Mutating a nanobody against a cyanobacterial nucleotidyl transferase domain

The target is a polymerase nucleotidyl transferase domain-containing protein from Cyanophyceae.

Target sequence: MNIQKKSSNFIQQRLKLSPIDITNICEQWKIKKMSLFGSILREDFNHNSDIDILIQFAPYARQGLLTLAKLKHHLEDMTQRSVDIVVQESVENSENWIRKEEILNTAQIIYEQR

Starting nanobody, numbered sequentially along the chain: EVQLVESGGGLVQAGGFLRLSCELRGSTFSLNNVAWFRQAPGKEREFVAGMVLDTSYAEFVKGRFTISRDNAKSTVYLQMSSLKPEDTAIYFCARVINLFGEISEEQVTYWGRGTQVTVSS

Structure prediction before any mutation:
């Protein structure tokens, strides 16, 4: 039995975004790769849980604090949950290697440009 | 861009073992979204093993293959043991997204070039 089939189904239910929604968001916001991490991937996820999203922007995409705030707001409106956005470069440059390793070892890619 | 570079294939006798490697270049993340597929001559490409959220294996593996990783080397391994002539195929490493349920070719964003495994009687 393919356990991945069940895992992907509950992730889609928790995220409440279709593949088309994800593609449109990533194209609009020039996101090269979007990944999930944190409790959304685990059994302790509940109605109070945040959605933790790891994002890599496309090269030459303009990013700033205002851009991230607007993206966060947009995702919160669509998912009806608090969303925490982490930019991949900030994780790669982090001196907190325990957190870095935990994110890298648990993140699941849900969108990636070909 | 993202590249997947397979190595470790070759000729081996039935009952033998091989370890395939898949080095992920151009990305520092998500060895958790890597799967192995294989294609025997005249057959469709089929899923072998995946490290997508959890590890998973095709039924024909039956505990003979183990998928693992080394994050420091950005490498995913497929340890193959108790090899049979039926395992003869080109083995492909693939980067997959995890949103559509089952692991299939439709989820693949990047393919490796493949490495040949030949198991003789």
């Amino acid at each position: 039995m393919n356990i991945q089939k069940k895992s992907s189904n509950f992730i889609q239910q928790r995220l409440k975004l279709s593949p088309i929604d994800i593609t449109n968001i990533c194209e609009q916001w020039k996101i090269k790769k979007m990944s999930l991490f944190g409790s959304i991937l685990r059994e302790d996820f509940n109605h109070n849980s945040d959605i933790d999203i790891l994002i890599q922007f496309a090269p030459y995409a303009r990013q700033g604090l205002l851009t991230l705030a607007k993206l966060k707001h947009h995702l919160e409106d669509m998912t009806q949950r608090s969303v925490d956005i982490v930019v991949q470069e900030s994780v790669e440059n982090s001196e907190n290697w325990i957190r870095k390793e935990e994110i890298l070892n648990t993140a699941q890619i849900i969108y990636e440009q070909r | 861009e993202v590249q997947l570079v397979e190595s470790g294939g070759g000729l081996v006798q039935a009952g033998g073992f091989l370890r395939l490697s898949c080095e992920l270049r151009g990305s520092t993340f998500s060895l958790n979204n890597v799967a192995w597929f294989r294609q025997a001559p005249g057959k469709e490409r089929e899923f072998v093993a995946g490290m997508v959220l959890d590890t998973s294996y095709a039924e024909f593996v039956k505990g003979r293959f183990t998928i693992s990783r080394d994050n420091a080397k950005s490498t995913v391994y497929l340890q193959m043991s108790s090899l049979k002539p039926e395992d003869t195929a080109i083995y492909f490493c693939a980067r997959v997204i995890n949103l559509f349920g089952e692991i299939s070719e439709e989820q693949v964003t990047y393919w490796g070039r493949g490495t040949q495994v030949t198991v003789s009687s």

Every structure and outcome here comes from prediction, and no binding has been measured.

The first candidate, L99Y in CDR3, is neutral in the calculation. The binder's Leu99 rests against target Pro19. Tyrosine keeps that contact, reaches target Gln12, Leu15, Ile22 and Ile110, and hydrogen bonds to the backbone of Leu17. This largely hydrophobic patch has room for a ring, but the extra contacts bring no predicted gain, so the parent sequence is unchanged.

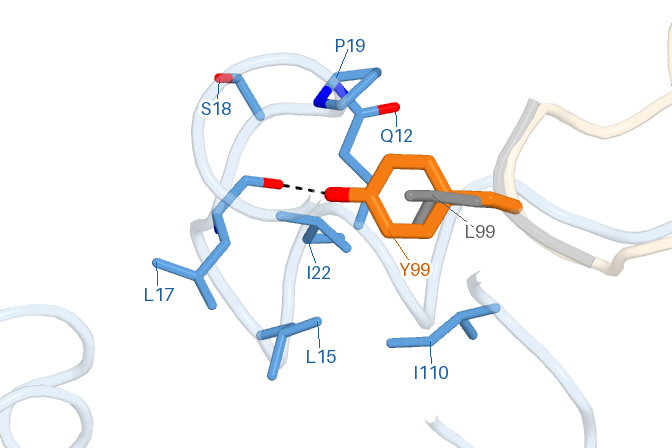
L99Y, with the old side chain in gray, the new one in orange and target residues, including Gln12, Leu15, Pro19 and Ile22, in blue. These views use one predicted model apiece and draw its polar contacts as dashes; the discussion ignores those that don't recur across predictions.

F29E, in CDR1, is favored by the calculation. The binder's Phe29 lies against target Gln88, Val91, Glu92 and Leu104. Glutamate gives up that packing and forms a salt bridge with target Lys33, although it also comes near the like charge of Glu112. The benefit could come from the new charge pair or from removing a bulky ring, and this comparison cannot separate the two. Glu29 enters the parent sequence.

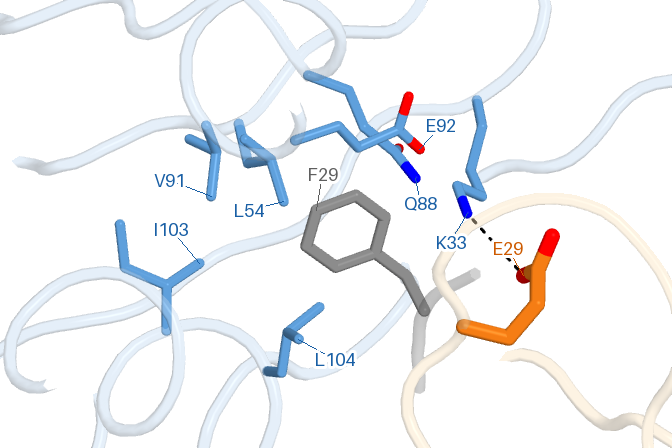
F29E with target Lys33, Gln88, Val91, Glu92 and Leu104.

The double mutation E29L/L99K is expected to hurt badly. The complex can no longer be modelled with confidence, so there are no new contacts to read. The candidate removes the salt bridge to target Lys33 and puts a charge where the binder's Leu99 touches the nonpolar target residues Pro19 and Ile110. Burying a lysine there could be costly, but neither mutation is tested alone. Both are dropped.

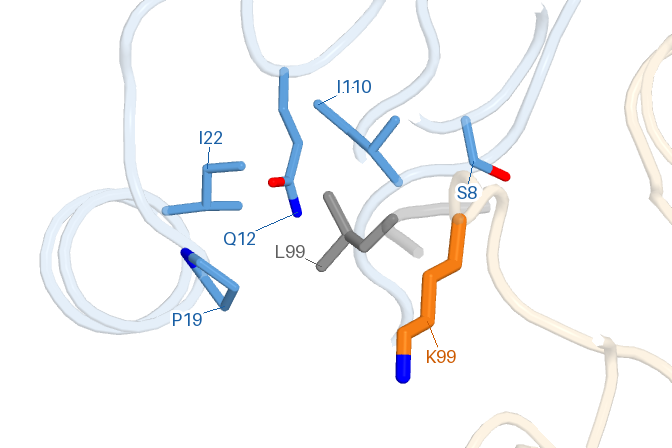
L99K, with the variant laid onto the earlier pose, near target Pro19, Ile22 and Ile110.

F100W, in CDR3, makes little predicted difference. The binder's Phe100 touches target Pro19 and makes a backbone hydrogen bond to Ser8. Tryptophan keeps Pro19 and adds Gln12, but that hydrogen bond is gone. The larger ring appears to fit without any net advantage, and the parent sequence stays as it is.

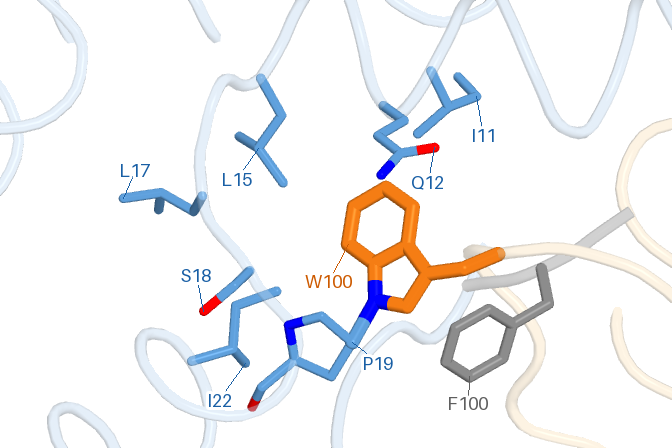
F100W beside target Ile11, Gln12, Pro19 and Ile22.

The calculation strongly disfavors R95Y, in CDR3. In the parent sequence, Arg95 lies against target Ile109 and forms a salt bridge with Glu112, neighbors on a strand. With tyrosine, no reliable binding arrangement emerges. Arginine offers a hydrocarbon stem for the isoleucine and a positive tip for the glutamate, a combination that a rigid, neutral ring probably cannot replace. Arg95 stays.

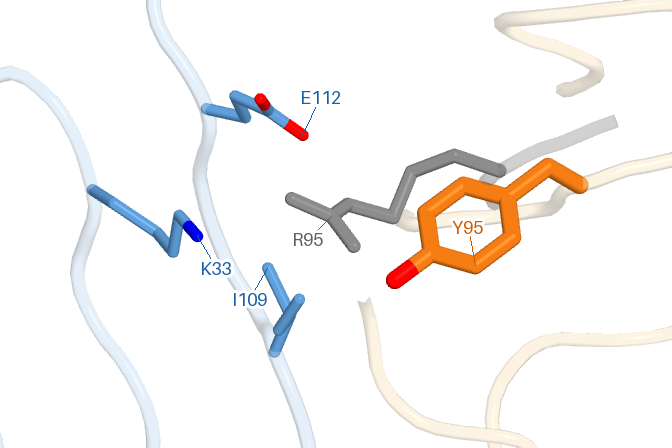
R95Y with target Lys33, Ile109 and Glu112.

N32I/T55F, which changes CDR1 and CDR2 together, is expected to hurt considerably. The binder's Asn32 hydrogen bonds to the backbone of target Asn105, and its own backbone bonds to Gln108. Isoleucine makes neither bond and simply leans on target Thr106 and Gln108. Binder position 55 has no lasting target contact as threonine or phenylalanine. The lost hydrogen bonds are the likelier cause, though an indirect effect of Phe55 cannot be excluded. Neither mutation is kept.

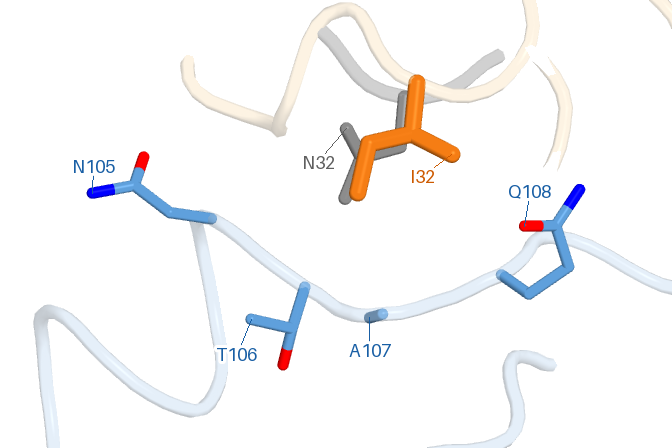
N32I next to target Asn105, Thr106, Ala107 and Gln108.

Y110Q, at the end of CDR3, is disfavored by the calculation. The binder's Tyr110 packs against target Glu112 and hydrogen bonds to the backbone of Gln113, whereas glutamine finds no stable partner. A more distant hydrogen bond, from binder Thr28 to target Glu92, also disappears. A broad ring seems to cover this end of the strand better than a flexible polar chain, and tyrosine is retained.

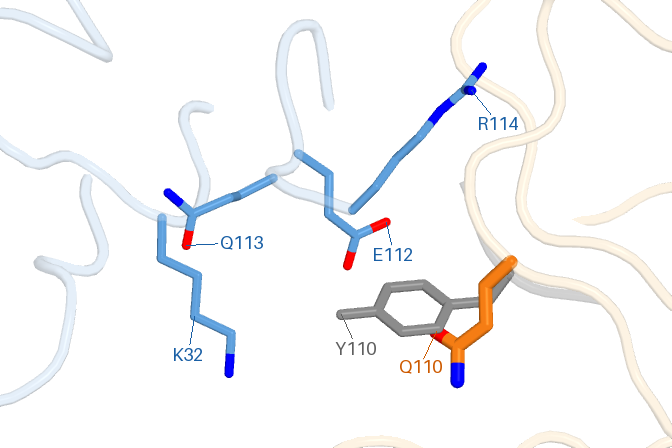
Y110Q with target Lys32, Glu112, Gln113 and Arg114.

With N33L, in CDR1, the expected harm is large. The binder's Asn33 both touches target Ile109 and hydrogen bonds to its backbone, and the leucine candidate yields no trustworthy model of the complex. Leucine is similar in size but has no polar side-chain atoms, which suggests that the hydrogen bond is what matters. A backbone group covered without a partner is generally costly. The parent sequence keeps Asn33.

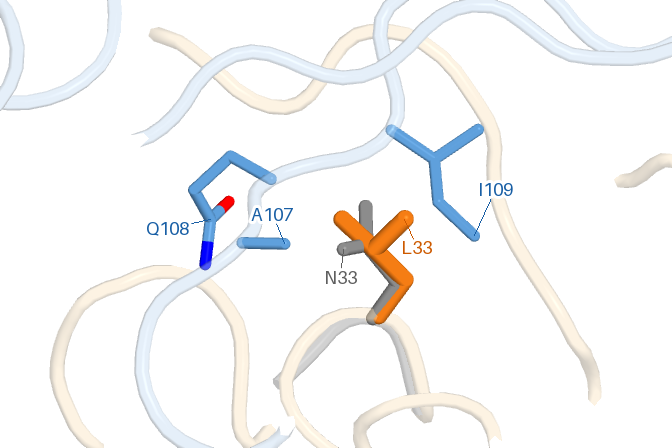
N33L, with the variant laid onto the earlier pose, beside target Ala107, Gln108 and Ile109.

E29I is expected neither to help nor to hurt. The salt bridge from binder Glu29 to target Lys33 goes, as does the nearby like charge with Glu112, and isoleucine only grazes the lysine. In CDR3, Phe100 picks up target Ile11, Ile22 and Ile110 while Leu99 lets go of Ile110. The salt bridge thus looks dispensable, and the earlier gain may owe more to removing phenylalanine. Glu29 remains in the parent sequence.

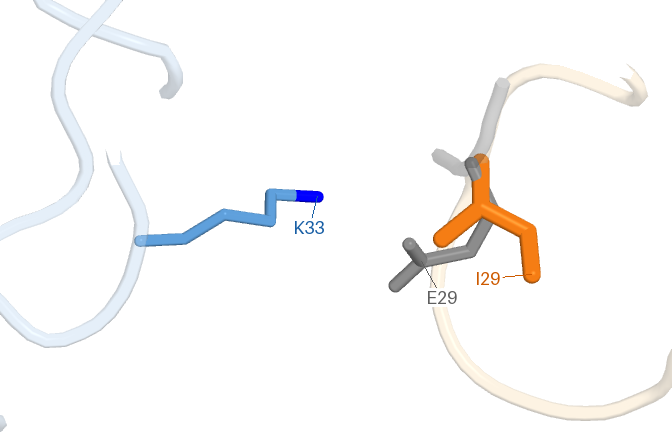
E29I beside target Lys33.

S27F, in CDR1, also leaves the prediction about level. Neither serine nor phenylalanine holds a contact with the target. Other contacts shuffle: binder Glu29 bonds to target Gln88 and Phe100 reaches Ile11 and Ile22, while binder Ser30 loses its bond to the target Ala107 backbone and Leu99 leaves Ile110. A ring with nothing to pack against presumably adds little, and it is not adopted.

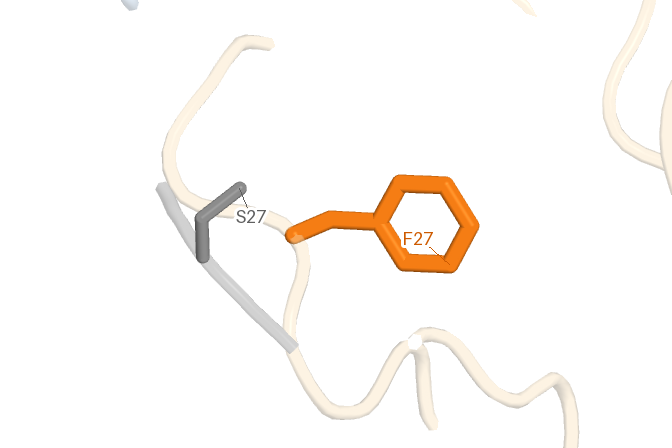
S27F, with the old binder laid onto the new pose and no target residue close enough to draw.

R95H is heavily disfavored by the calculation. Histidine makes only glancing contact with target Ile109 and Glu112, so the arginine's packing and salt bridge are both lost. The hydrogen bond from binder Thr109 to target Glu112 goes too. Histidine is shorter and mostly uncharged at neutral pH, which probably makes it a poor substitute. The mutation is discarded.

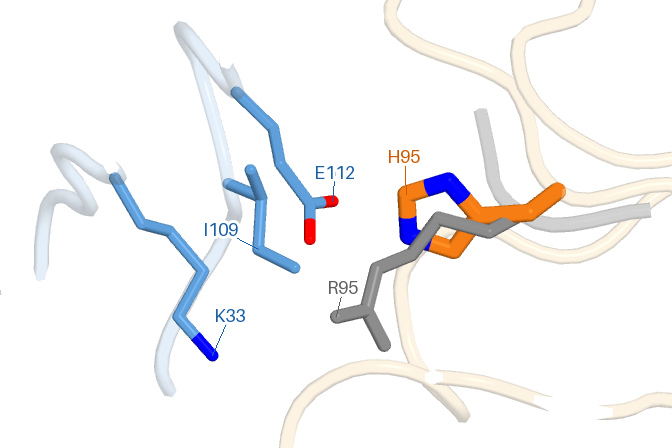
R95H with target Lys33, Ile109 and Glu112.

For S30D, in CDR1, the calculation shows no real preference. The binder's Ser30 hydrogen bonds to the backbone of target Ala107. Aspartate instead rests on target Ile109, and binder Asn33 takes up a bond to the Ala107 backbone. Binder Glu29 now touches target Leu104 and nears the like charge of Glu92, which loses its bond to binder Thr28. These exchanges appear to cancel, and Ser30 stays.

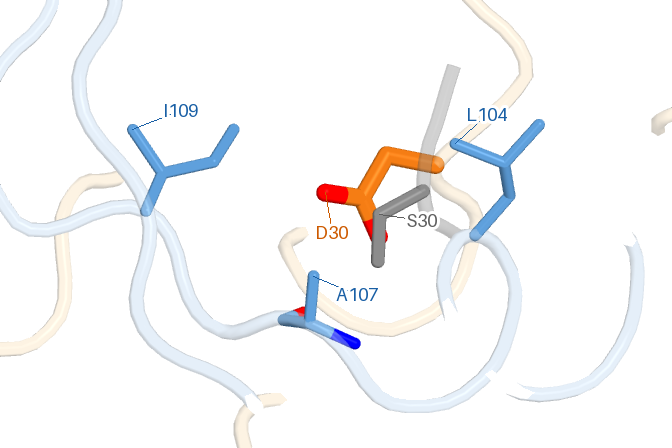
S30D near target Leu104, Ala107 and Ile109.

R95L is expected to hurt a great deal. Leucine scarcely reaches target Ile109 or Glu112, and binder Thr109 again loses its bond to Glu112. A new hydrogen bond from binder Glu29 to target Gln88 does not compensate. With aromatic and aliphatic replacements alike disfavored, the likely requirement is arginine's reach together with its positive charge. Arg95 is kept.

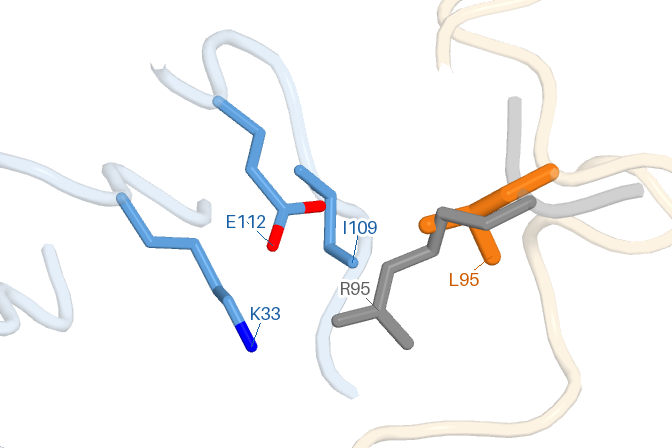
R95L with target Lys33, Ile109 and Glu112.

The CDR3 pair I97S/F100W is favored by the calculation. The binder's Ile97 packs against target Ile109 and Ile110, whereas Ser97 makes a backbone-to-backbone hydrogen bond with Tyr111. Trp100 lacks the backbone bond of Phe100 to target Ser8, but spreads beyond Pro19 onto Ile11, Gln12, Ile22 and Ile110. Binder Ser30 also gains a bond to the target Leu104 backbone, and binder Asn32 and Asn98 settle against target Gln108 and Ile110, respectively.

F100W alone is neutral on this same parent sequence, so adding serine makes the difference, though whether it needs the tryptophan is untested. A smaller side chain may let the loop approach the target strand and seat the large ring more fully. Both mutations are carried forward.

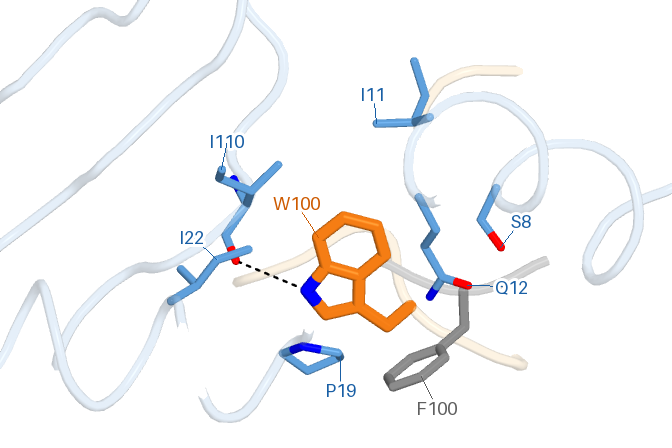
F100W among target Ser8, Ile11, Gln12, Pro19, Ile22 and Ile110.

L99I is expected to help. In the current parent sequence, Leu99 touches target Gln108 and Ile110. Isoleucine keeps Ile110, trades Gln108 for Ile11 and makes a backbone hydrogen bond to target Ser8. The two side chains have the same size and similar hydrophobicity, so shape is the probable reason: branching closer to the backbone may fit better between the target's helix and strand. Ile99 joins the parent sequence.

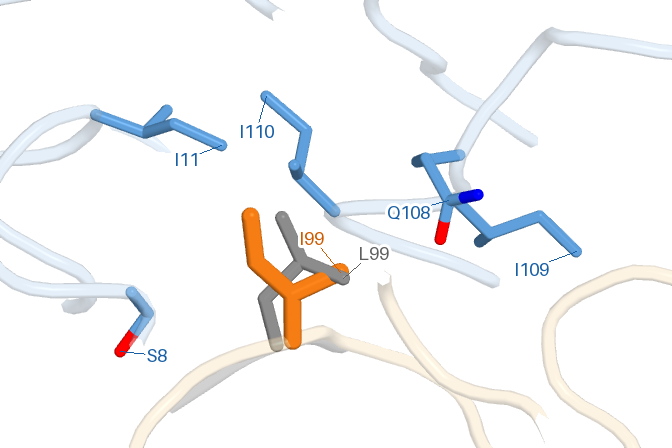
L99I with target Ser8, Ile11, Gln108 and Ile110.

S30N/Y110W comes out roughly even in the calculation. The binder's Ser30 bonds to the backbones of target Leu104 and Ala107, and asparagine keeps only the latter. Binder Tyr110, now bonded to target Lys32 and lying on Glu112, gives way to a tryptophan resting on Arg114. Binder Thr28 loses touch with target Leu104. Both positions seem to tolerate related side chains, although opposing effects could be hidden in the pair. Neither mutation is adopted.

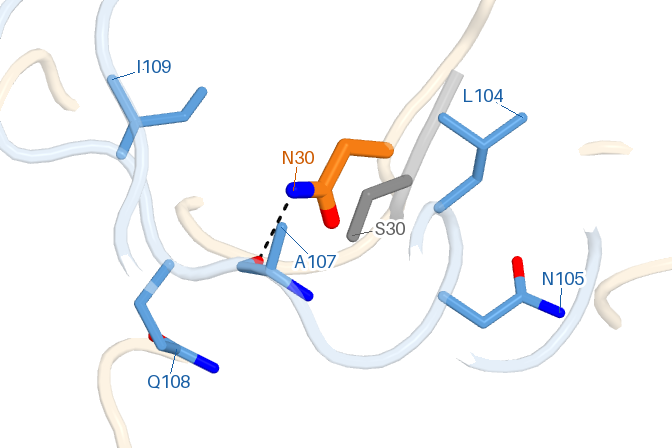
S30N near target Leu104, Asn105, Ala107 and Ile109.

L53I/N98E, in CDR2 and CDR3, is expected to hurt. Like leucine, binder Ile53 packs against target Ser8, Ile11 and Gln108 and makes a backbone bond to Gln108, and it adds Phe10. Binder Asn98 touches target Ile110, but glutamate makes no sustained contact. Binder Asn32 also stops packing on target Gln108, and binder Tyr110 loses its bond to target Lys32. A charge beside a hydrophobic patch is the more plausible cause, but the two mutations are not separated. Both are dropped.

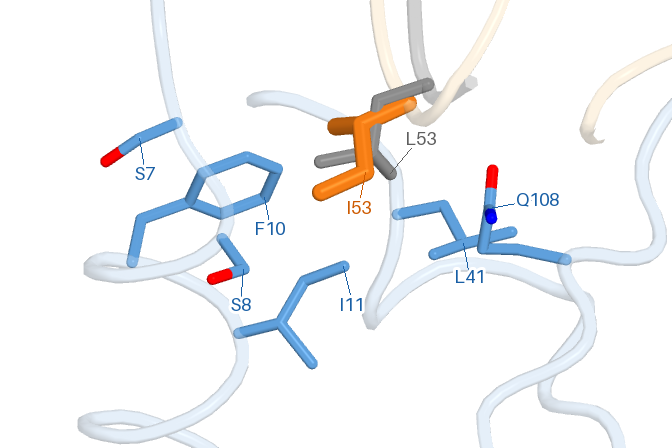
L53I with target Ser8, Phe10, Ile11 and Gln108.

The best design overall carries F29E/I97S/L99I/F100W. The calculation strongly favors it over the starting nanobody and models its interface with confidence.

Final sequence: EVQLVESGGGLVQAGGFLRLSCELRGSTESLNNVAWFRQAPGKEREFVAGMVLDTSYAEFVKGRFTISRDNAKSTVYLQMSSLKPEDTAIYFCARVSNIWGEISEEQVTYWGRGTQVTVSS

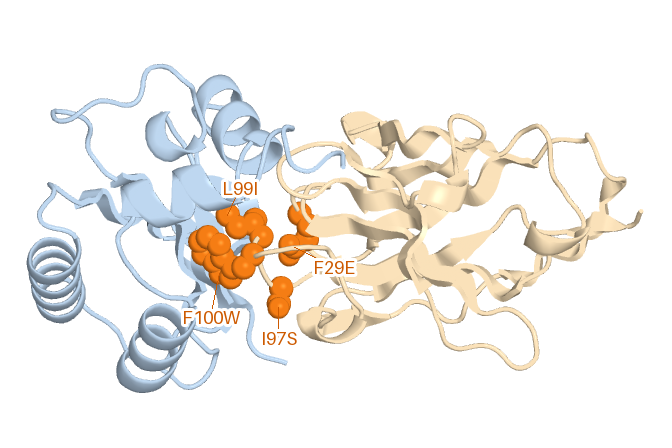
The final complex, with the target in pale blue, the binder in pale orange and the side chains that differ from the start as orange spheres.

Against this target, the predictions favor a binder that follows the stretch from Leu104 to Glu112 and satisfies its backbone with hydrogen bonds. Small polar side chains at binder positions 30, 32 and 33 supply many of these, and Ser97 pairs its backbone with target Tyr111. The clearest preferences are Asn33 against the target Ile109 backbone and Arg95 spanning target Ile109 and Glu112. An aromatic residue at binder position 110 suits the end of that strand.

The predictions also favor covering the hydrophobic patch of target Ile11, Pro19, Ile22 and Ile110, using isoleucine at binder position 99 and tryptophan at 100 together with serine at 97, while Leu53 rests on the patch's edge. At binder position 29, glutamate is preferred to phenylalanine, but isoleucine does about as well.

They argue against shorter or uncharged replacements for the binder's Arg95, a nonpolar replacement for Asn33 and glutamine in place of Tyr110. Less certainly, since the evidence comes from paired mutations, they discourage a nonpolar residue at binder position 32 and charges at 98 or 99. Added bulk by itself, whether at the interface or away from it, brings no predicted gain.